Design review of a minibinder for nematode TRM112-like protein

The target was the multifunctional methyltransferase subunit TRM112-like protein from Nematoda.

Target sequence: MKLLVHNFLSSKFLKGVLNGYPLKLVATKVTRQETDFQPAFLVRMVPRLDWAALRMATQSVVPDLVLPEALPDQWESDEPFLRSIHRALMETEIEEGVLQCPETGREFTISEGIPNMLAREDELA

Starting binder sequence: SKKIKELLFEIYFMMLDEFIDVMDKFSKNEKDDEISEEELEKFQKMWKMLEKFEKFMDKMLKEE

A model of the two together, with the target as the first chain:
């Protein structure tokens, strides 16, 4: 699972869950997967992110990478900044771990880079 | 070749944009009970396909 994907995951589909975002990430195996640097994609994607959620996840699983609290001025043309986002979003792979609903603690296992987001019918809202 | 690699990256990022659009609809915009078991299975299948494509592309880049 890439951190990009984590930023869009929620447990709001579960019955009775109001605050299902962001999912708590507990990573047991993290790898770096090199991906081609595509600044146009990043410029398009960053406005769609929950920045605070990305910072928290990055701090948890890429502790040597510090993202700023807010987007810096002219970040769209700031290549060092775009490369740090690229490393966080596109090159950080969670191979094994757990995603947890922040409200109920319901766990979704990550195995071989894929979180199991399947729920039983009686869990669905 | 270099042109084939550029086309594969373009396709990959288009697939990724589409996948994120679908996920964003389910994660941020849906407060009501609109996610079915079937829709959740479709998401898992899309995710698995995207991961396979990523692994295929990584293999091609390293076999340059």
């Amino acid at each position: 699972m890439k951190l990009l994907v984590h930023n869009f995951l929620s447990s709001k589909f579960l019955k009775g869950v109001l605050n299902g975002y962001p999912l708590k990430l507990v990573a047991t195996k993290v790898t770096r997967q090199e991906t081609d640097f595509q600044p146009a994609f990043l410029v398009r994607m960053v406005p769609r992110l929950d920045w605070a959620a990305l910072r928290m996840a990055t701090q948890s699983v890429v502790p040597d990478l510090v993202l700023p609290e807010a987007l810096p001025d002219q970040w769209e043309s700031d290549e060092p900044f775009l490369r740090s986002i690229h490393r966080a979003l596109m090159e950080t792979e969670i191979e094994e771990g757990v995603l947890q609903c922040p409200e109920t603690g319901r766990e979704f296992t990550i195995s071989e880079g894929i979180p199991n987001m399947l729920a039983r019918e009686d869990e669905l809202a | 070749s270099k042109k084939i690699k550029e086309l594969l990256f373009e396709i990959y990022f288009m697939m990724l944009d589409e996948f994120i659009d679908v996920m964003d609809k389910f994660s941020k915009n849906e407060k009501d009970d609109e996610i079915s078991e079937e829709e959740l299975e479709k998401f898992q299948k899309m995710w698995k396909m995207l991961e396979k494509f990523e692994k295929f592309m990584d293999k091609m880049l390293k076999e340059e």

All structures and binding effects described here were predicted by computation, and none was measured.

The first step made the edit S27G, in the loop between the binder's two helices. S27 had no contacts to assign, because the model could not place the starting design with confidence. The variant was predicted to bind better and became the parent. G27 only grazed the target's F8, L9 and S10, so the benefit probably came from the backbone, which glycine allows to turn in ways that other residues resist.

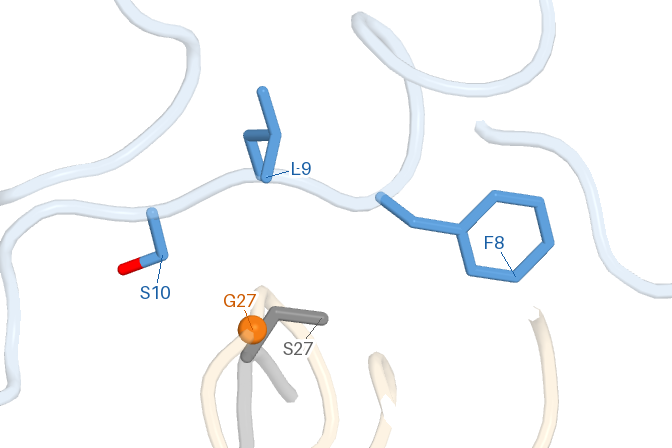
S27G beside the target's F8, L9 and S10, with the old side chain in gray, the new one in orange and target residues in blue. Throughout, dashed lines are the polar contacts of just the one model drawn; the description keeps to bonds found in a majority of the models.

Step 2 tried D21E in the first helix, where D21 formed a salt bridge with the target's R48. By the model, this design was less likely to bind, and the parent stayed. The pose shifted, E21 found no steady partner, and the binder's D17 lost its salt bridge to the target's R44. Glutamate keeps the charge, so the cost may have come from how the whole helix settled in this version of the binder.

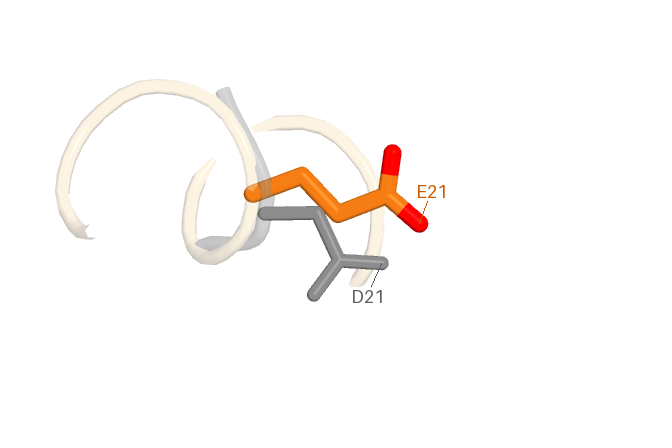
D21E, with no target residue near enough to be drawn.

Step 3 introduced F19V, at a first-helix residue that packed against the target's V5. Binding was predicted to be worse, and the edit was dropped. The model no longer placed the binder reliably. Valine is smaller than phenylalanine and less suited to a helix, so it may have weakened both the contact and the helix that presented it.

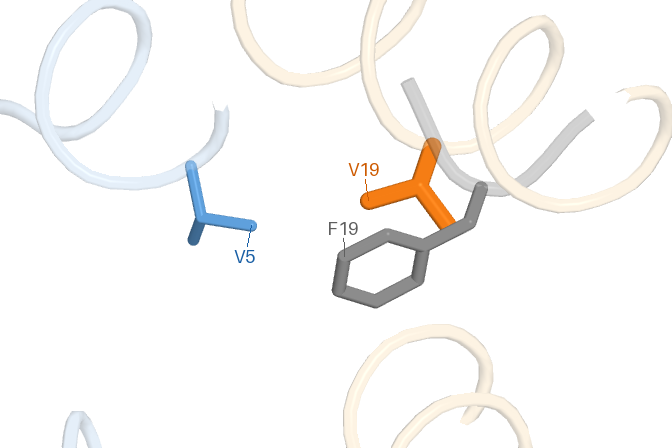
F19V next to the target's V5.

Step 4 made E37R in the second helix, where E37 sat near another negative charge, the target's E121. The model predicted better binding, and this design became the parent. R37 packed against that glutamate, and the binder's M23 gained contact with the target's L9. No salt bridge appeared, so relief of charge repulsion was the likeliest explanation.

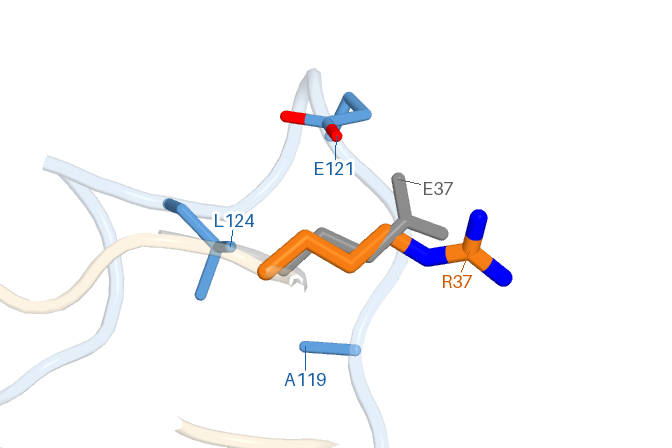
E37R among the target's A119, E121 and L124.

Step 5 tested G27A, at the loop glycine that lay lightly against the target's F8, S10 and K12. The variant was predicted to bind worse and was set aside. A27 brushed the same residues, but its neighbor K28 stopped packing on the target's N7. Even a methyl group seemed enough to disturb the turn that positioned K28.

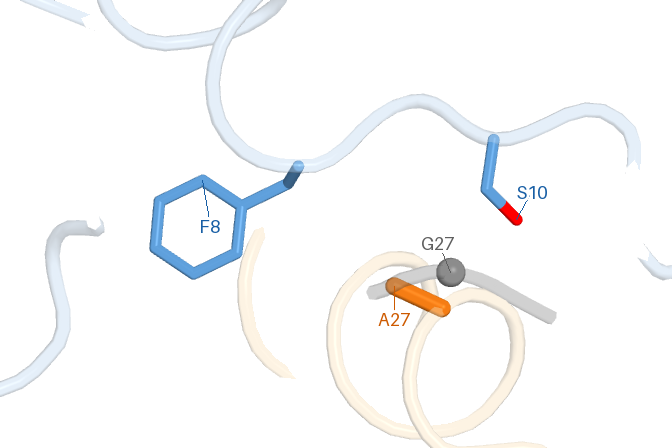
G27A near the target's F8 and S10.

Step 6 combined F9K, F19N and E51S. In the first helix, F9 packed on the target's D36 and F19 on its V5, while E51 in the second helix lay against the target's I114, close to the like charge of its E93. Together the edits made binding less likely, by the model, and none was kept. K9 formed a salt bridge with D36 and S51 still touched I114, but N19 had no lasting contact. The binder's F13 and L16 also left the target's M90. Lost hydrophobic packing plausibly outweighed the improved charge pairing, though no single edit could be blamed.

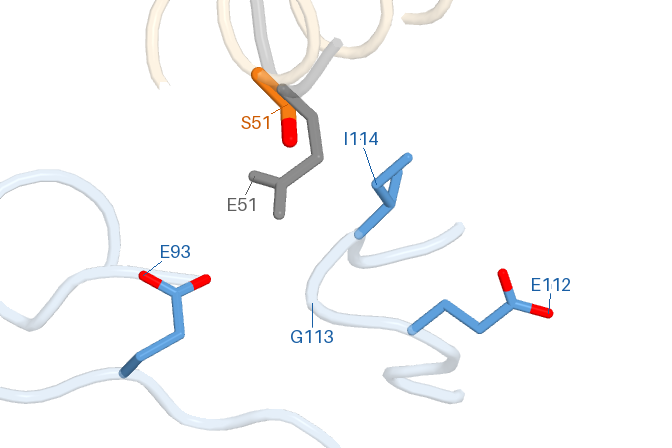
E51S with the target's E93, E112, G113 and I114.

Step 7 brought together D24N, R37P and E51R. D24, in the first helix, packed on the target's F8 and paired with its R48; R37 touched the target's E121, and E51 still lay by its I114 and E93. Predicted binding was about the same, so the parent stood. In a shifted pose, N24 lost both contacts, P37 packed on the target's E121 and L124, and R51 formed salt bridges with its E93 and E95. Gains and losses may have cancelled.

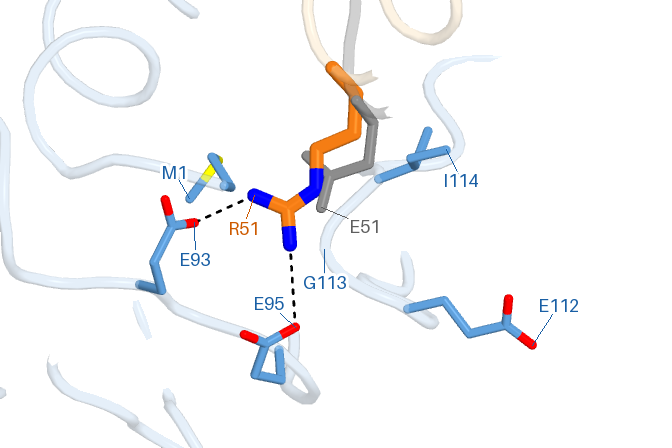
E51R with the target's M1, E93, E95, E112, G113 and I114.

Step 8 made F9A, F13I and K55L. The binder's F9 rested on the target's D36, its first-helix F13 on the target's Q38, F41 and M90, and its second-helix K55 only skimmed the target's E112. This design was predicted to bind far worse and was discarded. On the target, A9 hardly reached Q38, I13 kept Q38 and F41 but lost M90, and L55 picked up I114. Removing two aromatic rings from one helix face probably cost much more than the leucine returned.

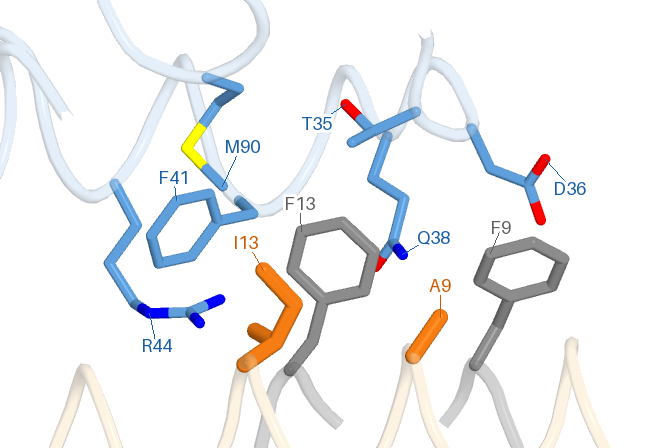
F13I and F9A facing the target's T35, D36, Q38, F41, R44 and M90.

Step 9 paired K5R with F9Y in the first helix. K5 had no steady contact, and F9 packed on the target's D36. The pair was more likely to bind, by the model, and both edits passed into the new parent. R5 packed against D36 and formed a salt bridge with it, while Y9 kept the ring contact and added a hydrogen bond to the same residue's backbone. Arginine's reach and tyrosine's hydroxyl both suited this acidic target loop, but their contributions were not separated.

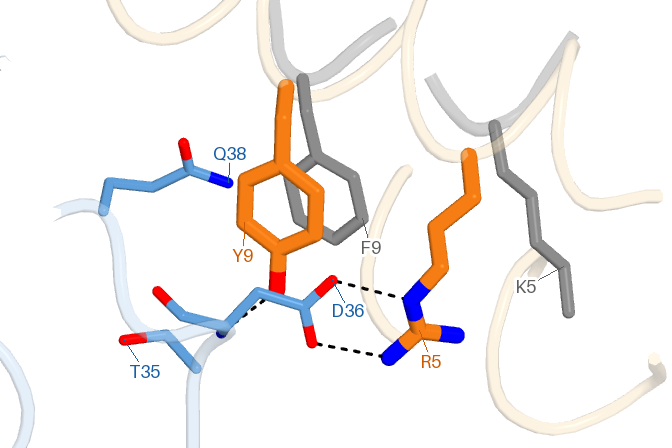
F9Y and K5R beside the target's T35, D36 and Q38.

Step 10 tried F13A, I35V and E51K. The binder's F13 lay on the target's Q38, F41 and M90, its loop residue I35 on the target's own F13, and its E51 on the target's I114, near E93. The model predicted worse binding, and the parent was retained. A13 touched the target's F41 and R44, V35 kept the isoleucine's contact, and K51 formed a salt bridge with the target's E93. However, the binder's F19 left the target's V5, and its I20 left the target's L4 and M45, suggesting a less snug fit along the first helix.

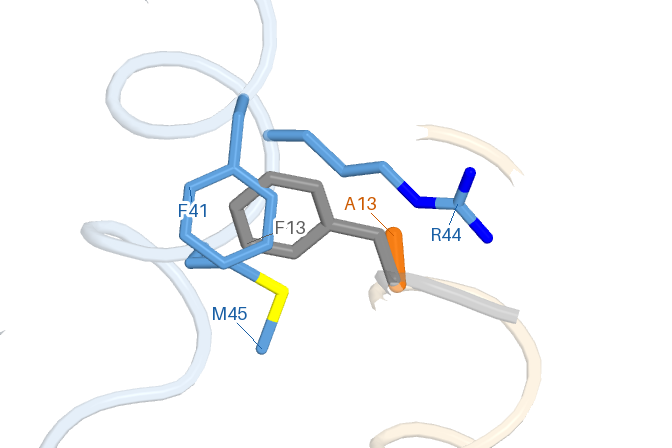
F13A with the target's F41, R44 and M45.

Step 11 made F13A alone, removing the ring that met the target's Q38, F41 and M90. Predicted binding was far worse, and the edit was rejected. The pose moved and A13 again lay against the target's F41 and R44. The binder's Y9 lost its hydrogen bond and packing with the target's D36, and F19 lost the target's V5. The ring at position 13 apparently held the helix in place for contacts on either side of it.

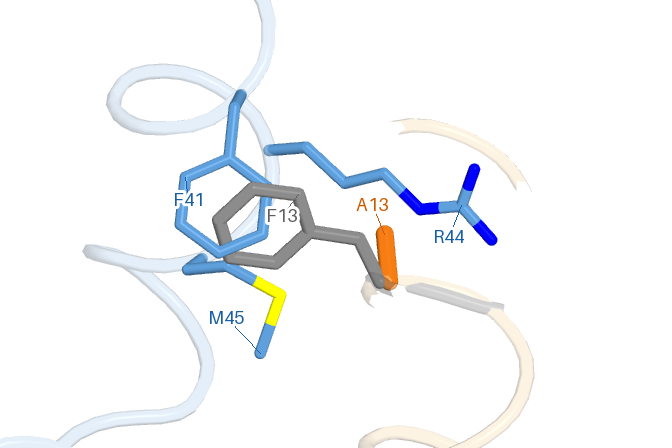
F13A as a single edit, near the target's F41, R44 and M45.

Step 12 tested S36T, at a loop residue that only brushed the target's L124. The model saw about the same likelihood of binding, and the parent stayed. T36 made the same faint contact, as might be expected of a conservative edit at the rim, although the binder's F26 stopped packing on the target's F13.

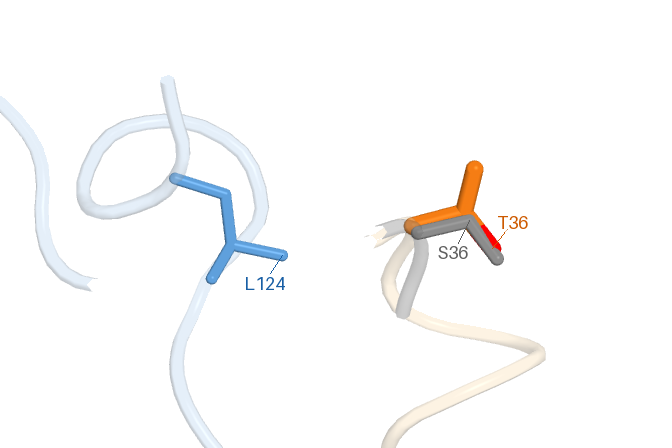
S36T next to the target's L124.

Step 13 placed glutamine at three sites, with L16Q, G27Q and E54Q. L16 in the first helix packed on the target's L4 and F41, and G27 grazed its F8 and S10. E54 in the second helix paired with the target's K2 while lying near its acidic E93. The design was far less likely to bind, by the model, and was not carried forward. No reliable pose remained from which to read contacts. A polar group in a hydrophobic patch, a stiffer loop and a lost salt bridge could each have contributed.

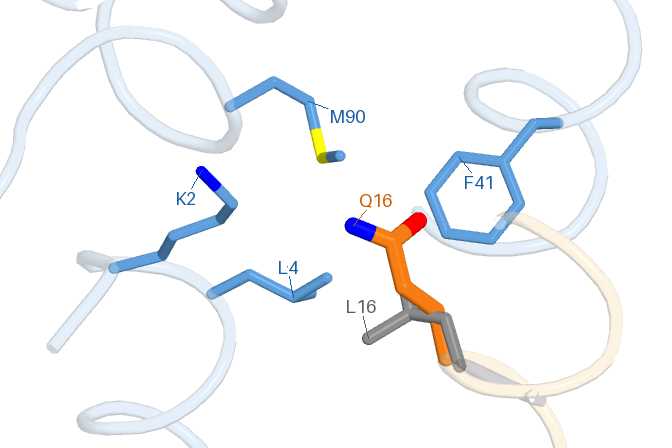
L16Q, overlaid on the parent's pose, with the target's K2, L4, F41 and M90.

Step 14 combined F13A and E51K, replacing the ring on the target's Q38, F41 and M90 and the glutamate by its I114 and E93. The variant was predicted to bind worse, leaving the parent in place. A13 touched the target's F41 and R44, and K51 paired with its E93, while the binder's I20 and M23 lost hydrophobic contacts. The penalty was smaller than for F13A alone, so E51K appeared to recover part of the loss, perhaps by turning repulsion into attraction. The similar result in step 10 suggested that I35V had mattered little.

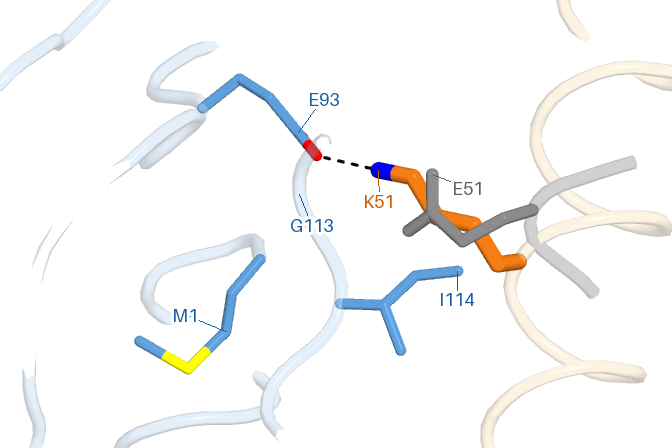
E51K with the target's M1, E93, G113 and I114.

Step 15 made D24L and F43M. In this parent D24 formed a salt bridge with the target's R48, and F43 in the second helix had only glancing contact with its L9 and M117. Predicted binding was essentially unchanged, and neither edit was adopted. L24 packed on the target's F8 and M43 on its M117. This new packing may have offset the loss of the salt bridge and of several other contacts, including the backbone hydrogen bond between the binder's K28 and the target's F8.

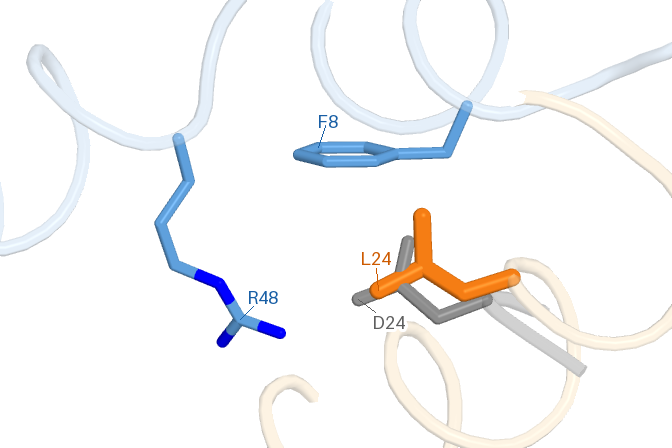
D24L beside the target's F8 and R48.

Step 16 tried F26L at the end of the first helix, where F26 packed against the target's F13. By the model, binding became less likely, so the phenylalanine stayed. L26 lost that contact and merely skimmed the target's S10. Leucine is hydrophobic too, but probably lacked the reach and flat face needed to meet the target's ring.

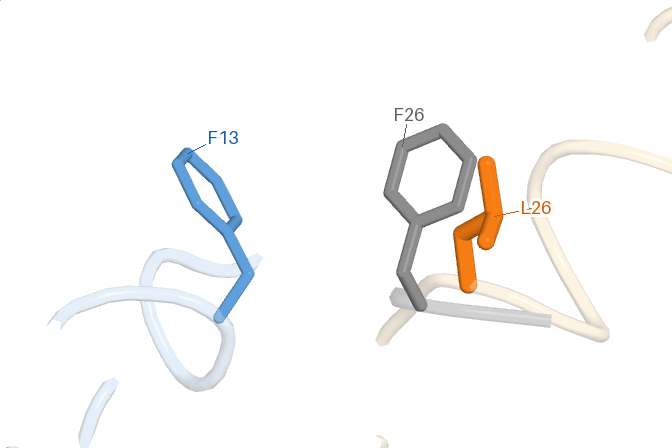
F26L near the target's F13.

Step 17 combined D21E, S36T and R37F. D21 paired with the target's R48, S36 brushed its L124, and R37 packed on its E121 while hydrogen bonding to the backbone of its A119. The design was predicted to bind about as well as the parent, which was kept. E21 held the salt bridge this time, so the effect of that edit evidently depended on context, and T36 stayed peripheral. F37 packed on E121 without the hydrogen bond, and the binder's L40 moved from the target's L124 onto its M117, L118 and A119. As with proline in step 7, the result fitted the idea that position 37 mainly needed to be free of negative charge.

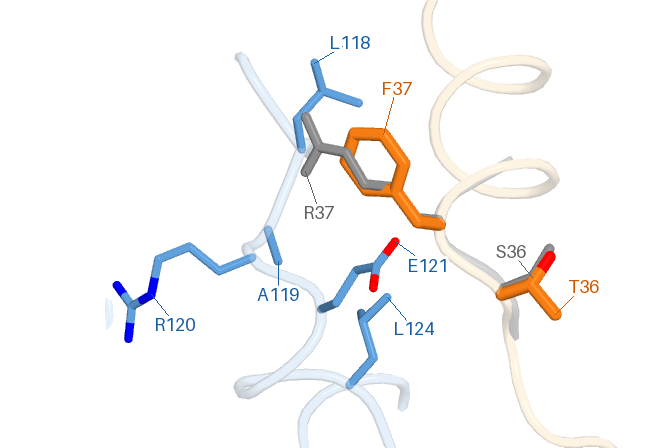
R37F and S36T with the target's L118, A119, R120, E121 and L124.

Step 18 made K28Q in the loop. K28 packed on the target's N7, F8 and Y21, and hydrogen bonded to its N7 and to the backbone of its N7 and R48. The two chains also shared a backbone hydrogen bond between K28 and the target's F8. The model predicted worse binding, and the edit was dropped. Q28 kept no steady contact, and the binder's F26 came away from the target's F13. Lysine's long chain and charged tip probably anchored the loop among backbone carbonyls, which the shorter, neutral glutamine could not do.

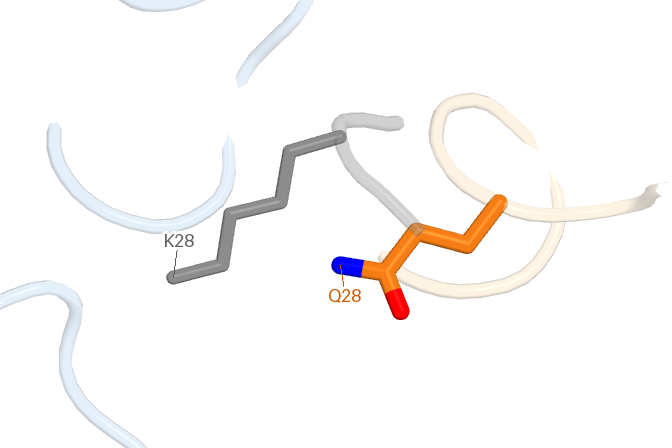
K28Q, with no target residue close enough to be shown.

Step 19 changed three loop residues, with E30A, D33E and E34K. E30 lay lightly against the target's K12, and D33 and E34 against its A125. This variant was more likely to bind, by the model, and became the parent. A30 and K34 kept the same faint contacts and E33 had no steady one, so the contacts did not explain the gain. A less acidic loop may have suited the target's acidic C-terminal tail, or reduced repulsion within the binder.

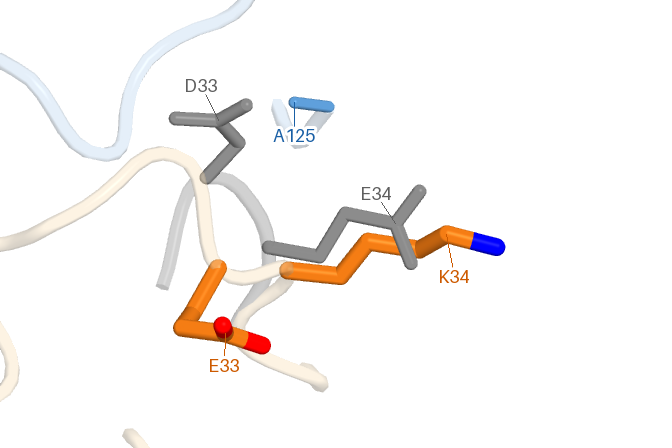
E34K and D33E near the target's A125.

That design was the best overall. It carried K5R, F9Y, S27G, E30A, D33E, E34K and E37R, had a confidently modelled interface, and was predicted to bind far better than the starting design.

Final binder sequence: SKKIRELLYEIYFMMLDEFIDVMDKFGKNAKDEKISREELEKFQKMWKMLEKFEKFMDKMLKEE

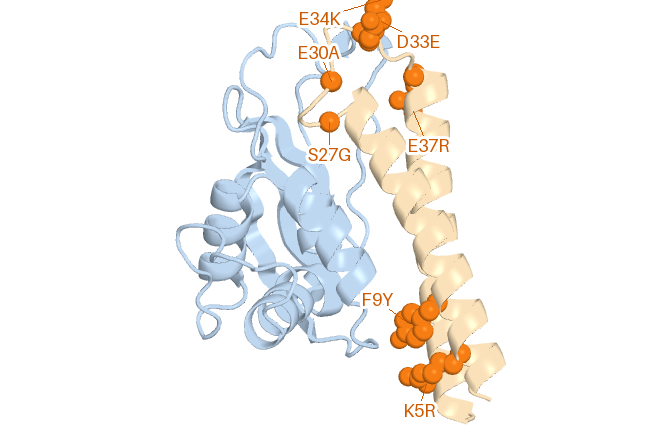
The final complex, with the target in pale blue, the binder in pale orange and the side chains that differ from the start as orange spheres.

For this target, the predictions favored a first helix with large hydrophobic side chains at its center. The binder's F13 on the target's Q38 and F41 had the strongest support, followed by F19 on the target's V5. L16, I20 and M23 filled out this face against the target's L4, V5, F8, L9, F41 and M45. Polar partners flanked it, with R5 and Y9 at the target's D36, and the aspartates D17 and D21 at its R44 and R48. Position 24 appeared more tolerant.

Around the loop, the predictions favored an aromatic residue at 26, glycine at 27, lysine at 28 and less negative charge across 30 to 34. The second helix did better without an acid at 37, opposite the target's E121. Its L40, F43, Q44 and W47 covered the target's I114 to A119 stretch, with Q44 bonding to the backbone and W47 also reaching the target's M1, V5 and L9, although of these only F43 was edited. A positive residue at 51, facing the target's E93, looked promising but was never tested alone. The changes to avoid, by the model, were shrinking the rings at binder positions 13, 19 and 26, adding a side chain at 27 and giving up the lysine at 28. New salt bridges did not make up for lost hydrophobic packing on the first helix.